# Reading the interface of a minibinder and an IclR-family regulator

The target is an IclR-family transcriptional regulator from Persephonella: MLFVFKKLRLKLNILTGRNMANQALEDALNIIEILGKEYSMGVSELSKILKLNKNKVFRIIATLELKGLVELDQETGKYKLGTNFIKLEYAYIKSLPFIEIAKPVLRALRQELDETVYLSIPHKKDVIYIYEEQTRKPVIIKSRLAKRFKASKTAAGKVLKRAKKEVGFIYEYEIHPEEEISEIATIVRDEFYHPLAAVSIIAPMYRTPPEKMEGEIKDKIISAAEEITELLAPTFSI

Our starting design is a 68-residue minibinder: GKMTKEQKYKLAFVAYQAMEEYEITSPDIKKMLQSVIEEKVEKKYNKGEINMDQALEQARQIVKDYAQ

In silico complex, binder last:
């Protein structure tokens, strides 16, 4: 009983920002998160989900709409994310210039292998997938783009951790039978040889047997990651 | 002979670990140290004046000497 109450209290503190220092801001952020998961929501739906009165939801929506972060879908009368999130995404991506260097290499890798390619970065105990080149095949995995995964449960996170202690372009290969996926990852290093990002292939198991993943696919992702690293740090070129 | 790509990676890795150990974070200082290592260590190796083990030790020492 006491342990359950302590765990619940800790979870609530994390979700509510511990002290509820700014409830109106947290309510607005929660609305944004819901609209990011659901294409659109009405005021009554948001009011029920968040346990907020409708007047408060209307006022928050009006503020978000003024900033272009929420828009009314005129056909449904429901609200969706606004186009100013495109501006925010663009500004954030510009702060990571190595992504633009990586894109053409990763696009070519996807074209050659025709499996889904990811670029991911470490953040605390997680990895965040910041770029995706989707396979053109009809059977695809659920997109990881813009999502966080525990680093300890991904090939990308494991290889990034190992790269701090191991030289070269090492790789991690994993099979996840319950999700029916295979993943393989290697690393990109910056101009100072620091582990910067992971390059991954994540694909359905049925078409990516281990000998393909640890053979041709491994060789191609390592070659791509090395090419990106050399573009970032010409001093490694032969 | 000329340093191979794999040997260049080993040299860069030793420098990286030394820079982490001595908490060198400035990109300008890192670039300066890389230039010194290339000029004084990689070129000596390419001339046959030192072997790879000596090159790795000299790269580590260059970073250590700067930090102290």
């Amino acid at each position: 009983m006491l342990f359950v109450f302590k765990k619940l209290r800790l979870k609530l503190n994390i979700l509510t920002g511990r002290n509820m220092a700014n409830q109106a801001l947290e309510d607005a952020l929660n609305i944004i998160e819901i609209l990011g998961k659901e294409y659109s929501m009405g005021v009554s739906e948001l009011s029920k989900i968040l346990k907020l009165n409708k007047n408060k939801v209307f006022r928050i929506i009006a503020t978000l709409e003024l900033k272009g972060l929420v828009e009314l879908d005129q056909e449904t009368g429901k609200y969706k994310l606004g186009t100013n999130f495109i501006k925010l995404e663009y500004a954030y991506i510009k702060s990571l210039p190595f992504i633009e260097i990586a894109k053409p290499v990763l696009r070519a890798l996807r074209q050659e292998l025709d499996e889904t390619v990811y670029l991911s970065i470490p953040h605390k105990k997680d990895v965040i997938y910041i770029y995706e080149e989707q396979t053109r095949k009809p059977v695809i995995i659920k997109s990881r783009l813009a999502k966080r995964f525990k680093a300890s449960k991904t090939a990308a996170g494991k290889v990034l951790k190992r790269a701090k202690k191991e030289v070269g372009f090492i790789y991690e290969y994993e099979i996840h039978p319950e999700e029916e996926i295979s993943e393989i990852a290697t690393i990109v290093r910056d101009e100072f040889y620091h582990p910067l990002a992971a390059v991954s292939i994540i694909a359905p198991m049925y078409r990516t047997p281990p000998e393909k993943m640890e053979g041709e696919i491994k060789d191609k992702i390592i070659s791509a990651a090395e090419e990106i690293t050399e573009l970032l740090a010409p001093t490694f070129s032969i | 002979g000329k340093m191979t790509k794999e040997q260049k990676y080993k040299l860069a890795f030793v420098a990286y670990q030394a820079m982490e150990e001595y908490e060198i974070t400035s990109p300008d200082i890192k670039k300066m140290l890389q230039s010194v290592i290339e000029e004084k260590v990689e070129k000596k190796y390419n001339k046959g004046e030192i072997n790879m083990d000596q090159a790795l030790e000299q790269a580590r020492q260059i970073v250590k000497d700067y930090a102290q």

The site consists mostly of target loops, which present the aromatic rings of Phe169, Phe192, Tyr193 and Phe236, with the acids Glu191, Glu226 and Glu230 nearby. The binder's first helix lies across target Tyr193 and its surroundings, while its second meets target Glu191 and Phe192.

Every structure and binding effect here is computed rather than measured. Each mutant is made from, and compared with, the best design so far, which we call the incumbent.

## p.Lys10Arg

Binder Lys10, in the first helix, only grazes target Val167. Give me a call on p.Lys10Arg: keep, cut, or indifferent?

Indifferent; predicted binding is about flat, and the starting design remains the incumbent. Arginine brushes Val167 just as lightly, so exchanging positive side chains at this fringe seems to matter little.

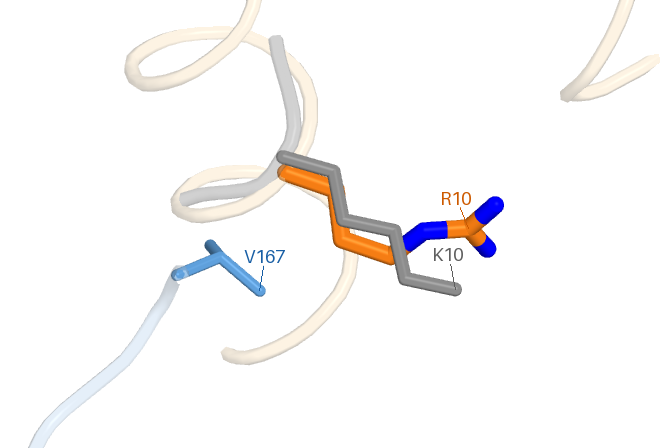
Binder p.Lys10Arg, with the old side chain in gray, the new one in orange and target Val167 in blue. These views use one predicted model apiece and draw its polar contacts as dashes; the text goes by what most predictions agree on, which may be fewer bonds.

## p.Tyr16Leu and p.Gln34Tyr

Binder Tyr16, in the first helix, rests against target Lys164, Tyr193, His194 and Pro195. Gln34, in the second, hydrogen-bonds to the backbone of target Glu191 and touches Phe192. How would p.Tyr16Leu with p.Gln34Tyr change the binder's engagement?

The pair weakens predicted engagement, and the mutant cannot be placed reliably. Losing a broad ring could be responsible, as could replacing a hydrogen-bonding amide with something bulkier.

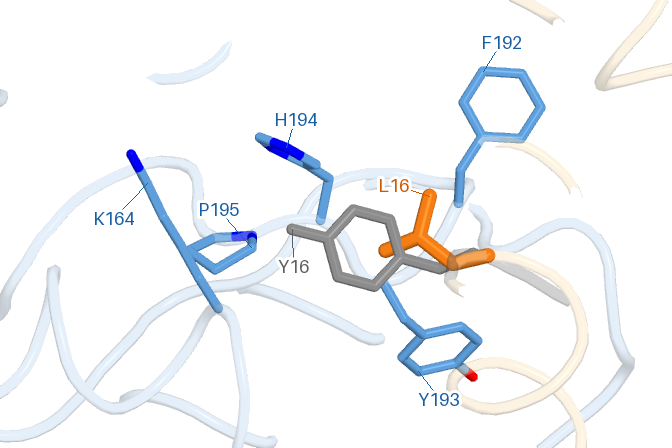
Binder p.Tyr16Leu with target Lys164, Phe192, Tyr193, His194 and Pro195.

## p.Lys5Arg

Early in the first helix, binder Lys5 forms salt bridges with target Glu226 and Glu230 and leans on Ile238. How does p.Lys5Arg change binding?

It erodes predicted binding and leaves the bound arrangement uncertain. The charge is preserved, so shape presumably matters too: arginine's wide, flat tip may suit these acids less well than lysine's compact amine.

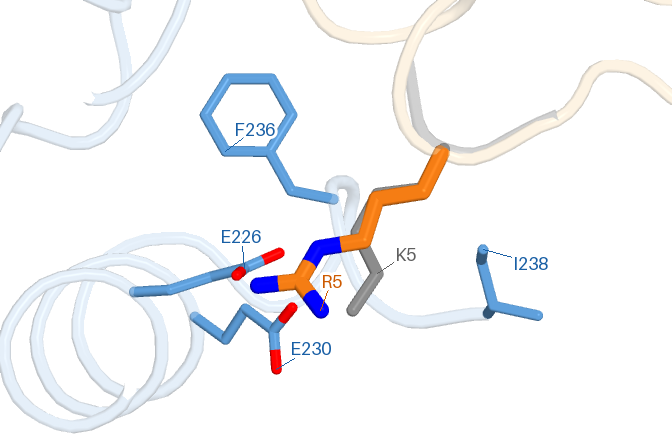
Binder p.Lys5Arg, laid onto the earlier design's pose, with target Glu226, Glu230, Phe236 and Ile238.

## p.Lys5Tyr and p.Lys8Leu

One turn beyond the salt-bridging Lys5, binder Lys8 skims target Thr235 and Ser237. What's the likely effect of p.Lys5Tyr with p.Lys8Leu?

Likely a large loss in binding, by prediction, with no dependable picture of the complex. Two positive charges disappear near an acidic patch, a plausible cause, though we cannot divide the blame between them.

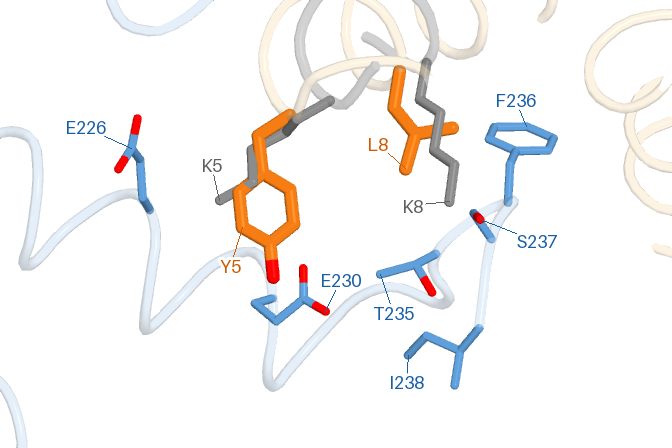
Binder p.Lys5Tyr and p.Lys8Leu with target Glu226, Glu230 and Thr235 through Ile238.

## p.Tyr16Trp and p.Lys30Ala

Binder Tyr16 sits against target Lys164 and Tyr193 through Pro195, while Lys30, in the second helix, lies along target Phe192. Does binding get worse or better with p.Tyr16Trp and p.Lys30Ala?

Far worse, the prediction says, and no trustworthy placement emerges. Tryptophan may crowd the loop, and alanine may be too short to cover Phe192 as lysine's hydrocarbon stem does.

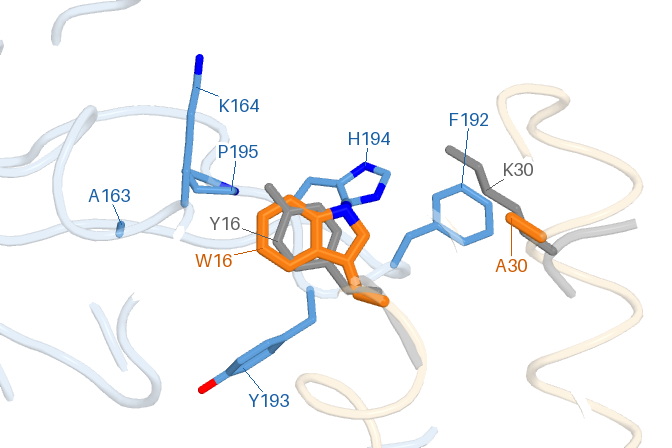
Binder p.Tyr16Trp and p.Lys30Ala with target Ala163, Lys164 and Phe192 through Pro195.

## p.Ala12Lys and p.Phe13Asn

In the first helix, binder Ala12 tucks against target Tyr193 and Phe236, and binder Phe13 covers target Lys164 through Val167 as well as Tyr193. Would p.Ala12Lys with p.Phe13Asn give the target a stronger partner than the incumbent?

No, the computed partner is much weaker, and its position is unresolved. A long, charged side chain may not fit where a methyl group sits, and asparagine offers little of phenylalanine's nonpolar surface.

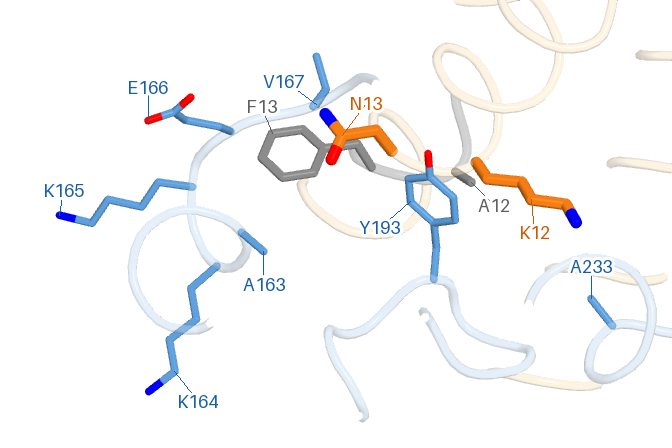
Binder p.Ala12Lys and p.Phe13Asn with target Ala163 through Val167, Tyr193 and Ala233.

## p.Phe13Asn and p.Lys31Tyr

Binder Phe13 spans the target's Lys164 loop and Tyr193, while Lys31, in the second helix, forms a salt bridge with target Glu191. Your call on p.Phe13Asn with p.Lys31Tyr: keep, cut, or indifferent?

Cut; predicted binding worsens sharply, leaving no reliable contacts to inspect. Asparagine at 13 is shared with the previous mutant and looks suspect, but tyrosine at 31 also gives up a charge pair.

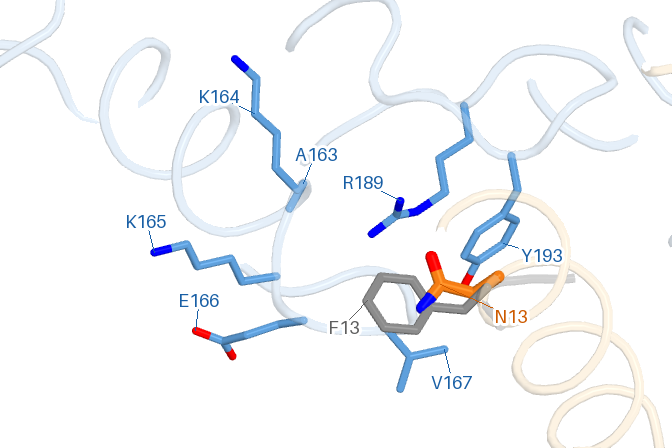
Binder p.Phe13Asn, laid onto the earlier design's pose, with target Ala163 through Val167, Arg189 and Tyr193.

## p.Met19Phe

Binder Met19, farther along the first helix, makes no lasting contact with the target. How would p.Met19Phe change engagement?

It strengthens predicted engagement, and this mutant becomes the incumbent. Phenylalanine has no consistent target contact either, so the contacts do not explain the gain. An effect on the binder's own packing is conceivable.

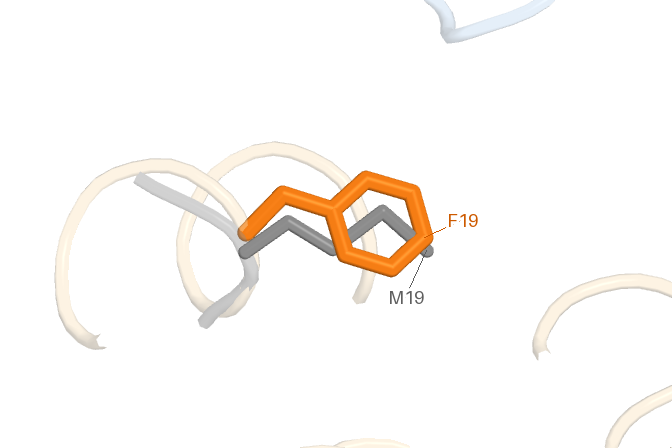
Binder p.Met19Phe, with no target residue close enough to be drawn.

## p.Tyr9Met and p.Lys31Leu

In the new incumbent, first-helix Tyr9 nestles among target Phe169, Tyr193, Glu226 and Phe236, hydrogen-bonding to Glu226 and Glu230. Binder Lys31 pairs with target Glu191 and touches Phe192. Briefly, what do p.Tyr9Met and p.Lys31Leu do to binding?

They erode modelled binding. Methionine retains only Phe169 and Tyr193, leucine retains only Phe192, and binder Lys5 loses its bridge to target Glu226. Nonpolar contact alone apparently cannot replace the lost interactions, though neither substitution is tested separately.

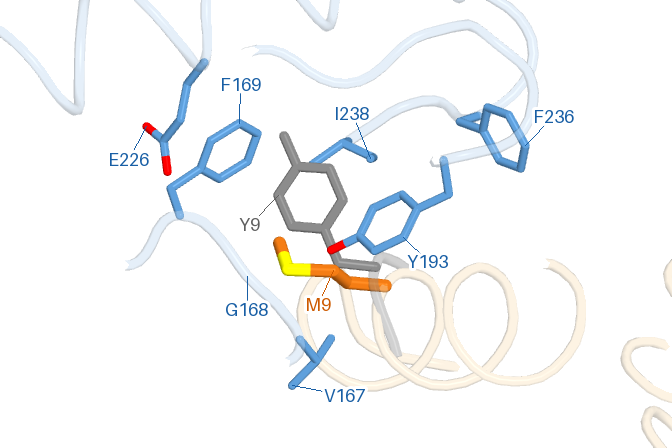
Binder p.Tyr9Met with target residues including Phe169, Tyr193, Glu226 and Phe236.

## p.Lys31Arg

Stay with binder Lys31, whose charge meets target Glu191 and whose side chain touches Phe192. What's the likely effect of p.Lys31Arg?

A predicted gain in binding, so Arg31 joins Phe19 in the incumbent. Arginine keeps both the salt bridge and the ring contact. With the partners unchanged, we can only infer that its longer reach or planar tip meets them more comfortably.

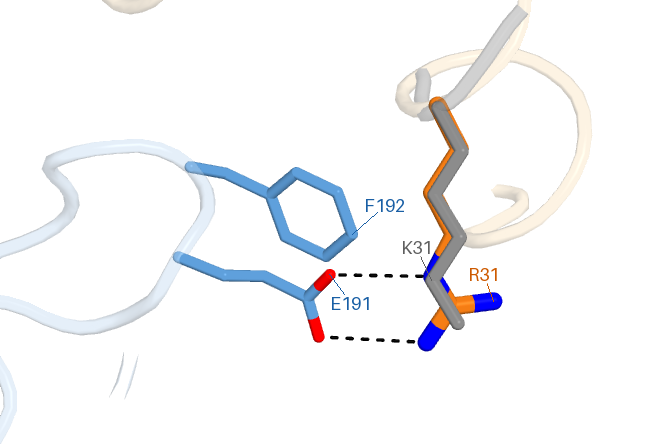
Binder p.Lys31Arg with target Glu191 and Phe192.

## p.Lys5Asn and p.Gln34Val

Binder Lys5 bridges target Glu226 and Glu230 and touches Ile238; binder Gln34 holds the target's Glu191 backbone and Phe192. Can you tell me whether binding gets worse or better with p.Lys5Asn and p.Gln34Val?

Worse, as computed. Asparagine makes no sustained contact, and valine meets target Thr235 and Phe236 instead of glutamine's partners. Binder Leu11 and Ile37 also pick up Phe236, but these additions seemingly fail to repay the lost polar bonds.

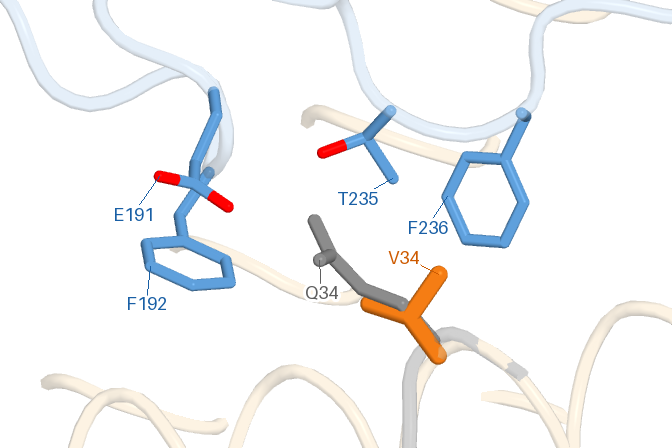
Binder p.Gln34Val with target Glu191, Phe192, Thr235 and Phe236.

## p.Lys10Arg and p.Lys30Arg

Binder Lys10 just reaches target Val167, and binder Lys30 rests on target Phe192. Would p.Lys10Arg with p.Lys30Arg give the target a stronger partner than the incumbent?

No, a weaker one is predicted. Both arginines keep the old contacts, which therefore offer no explanation. Since p.Lys10Arg alone is about neutral in the starting design, suspicion falls on position 30.

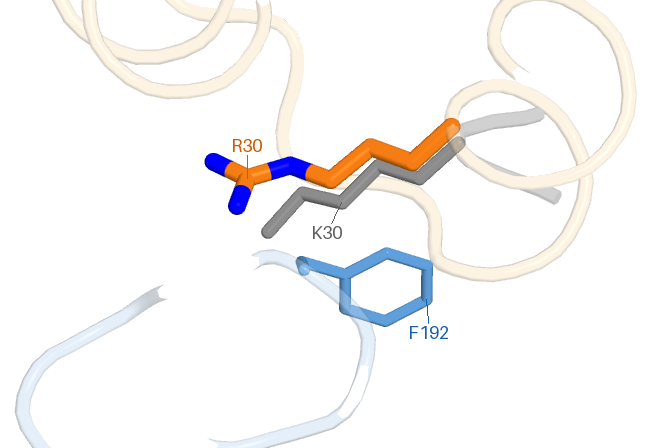
Binder p.Lys30Arg with target Phe192.

## p.Phe13Arg

Binder Phe13 still lies across target Lys164 through Val167 and Tyr193. Keep, cut, or indifferent for p.Phe13Arg?

Cut; predicted binding falls steeply, and the binder finds no convincing placement. This time position 13 changes alone. Although target Glu166 offers a nearby negative charge, the spot appears to favor a nonpolar ring, which also fits both mutants carrying asparagine here.

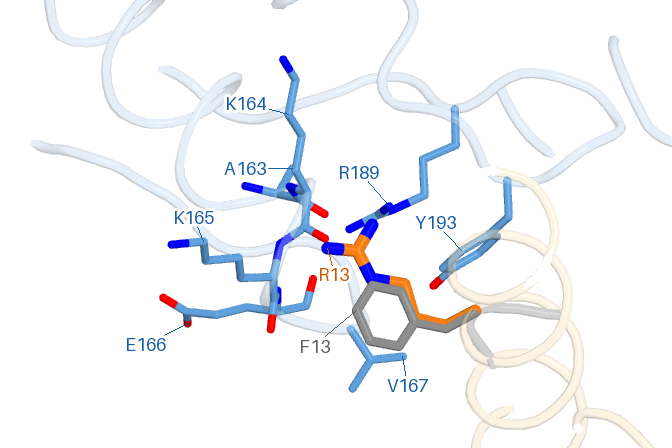
Binder p.Phe13Arg, laid onto the earlier design's pose, with target Ala163 through Val167, Arg189 and Tyr193.

## p.Lys5Gln

Return to binder Lys5, paired with target Glu226 and Glu230 and resting on Ile238. How would p.Lys5Gln change engagement?

It weakens modelled engagement. Glutamine keeps Ile238 and hydrogen-bonds to the backbone of target Phe236, but the salt bridges are gone. Taken with the arginine mutant, this suggests that both lysine's charge and its shape count.

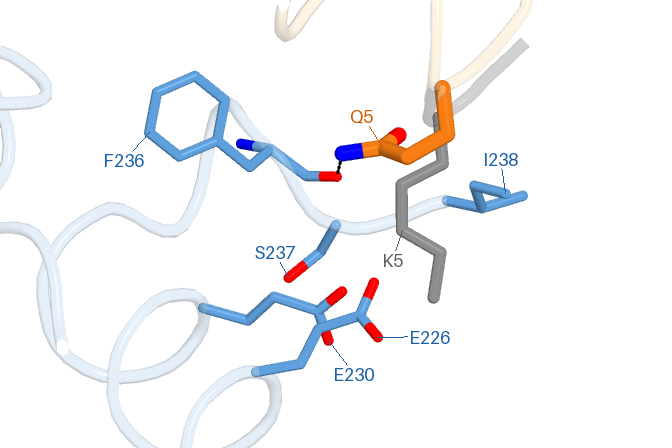
Binder p.Lys5Gln with target Glu226, Glu230 and Phe236 through Ile238.

## p.Tyr16Asn

Binder Tyr16 reaches target Lys164, Tyr193, His194 and Pro195. How does p.Tyr16Asn change binding?

It erodes expected binding. Asparagine touches target Phe192 and His194 but loses tyrosine's other partners. The small amide probably cannot span the two loops as the ring does.

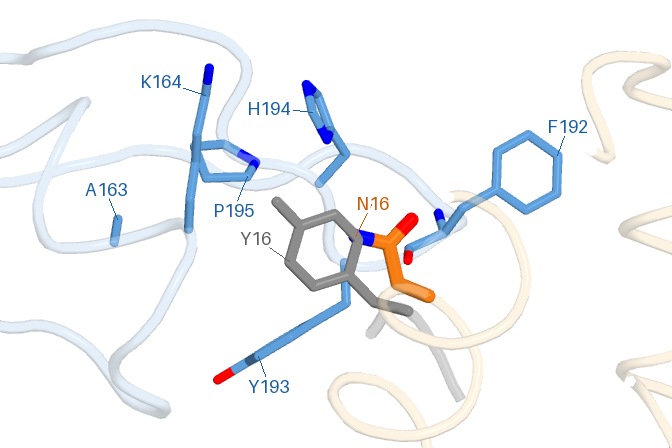
Binder p.Tyr16Asn with target Ala163, Lys164 and Phe192 through Pro195.

## p.Leu11Val and p.Glu42Ile

Neither binder Leu11, in the first helix, nor Glu42, in the second, touches the target consistently. What's the likely effect of p.Leu11Val with p.Glu42Ile?

A gain in predicted binding, and both substitutions are carried forward. Val11 meets target Phe236, and Ile42 meets Phe236 and Ile238. Elsewhere, binder Lys8 gains a hydrogen bond to the target's Ile238 backbone, binder Tyr9 reaches Thr235, and binder Ile37 reaches Phe236, while Lys5 loses its bridge to target Glu230. Together the substitutions may give the target's tail a nonpolar cradle, but neither can be credited alone.

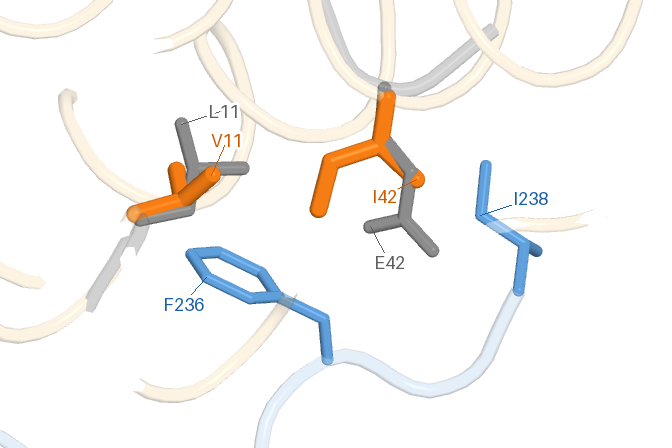
Binder p.Leu11Val and p.Glu42Ile with target Phe236 and Ile238.

## What this target wants from a binder

The best design combines p.Leu11Val, p.Met19Phe, p.Lys31Arg and p.Glu42Ile. Its interface is modelled with confidence, and its predicted binding is far better than that of the start.

Its sequence is: GKMTKEQKYKVAFVAYQAFEEYEITSPDIKRMLQSVIEEKVIKKYNKGEINMDQALEQARQIVKDYAQ

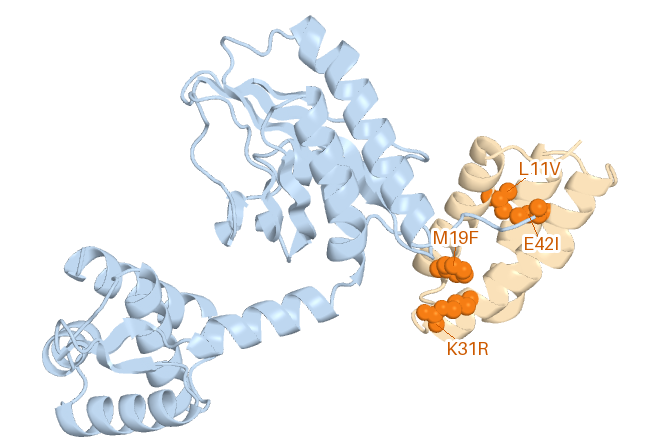
The whole final complex, with the target in pale blue, the binder in pale orange and side chains that differ from the start as orange spheres.

On the binder's first helix, the predictions favor an aromatic face around target Tyr193. Phe13 and Tyr16 have the most direct support; the case for hydrogen-bonding Tyr9 and small Ala12 rests on paired substitutions. Position 5 does best with lysine facing target Glu226.

On the second helix, they favor arginine at 31 against target Glu191 and Phe192, with Lys30 and the backbone-bonding Gln34 retained. They also favor branched nonpolar side chains at 11 and 42 together, around target Phe236 and Ile238, and phenylalanine at 19 for reasons the contacts leave open.

The predictions argue against trading the rings at 13 and 16 for charged or small polar side chains, and against removing the charge at 5. They also discourage treating lysine and arginine as interchangeable: that swap helps computed binding at 31, hurts it at 5 and probably at 30, and changes little at 10.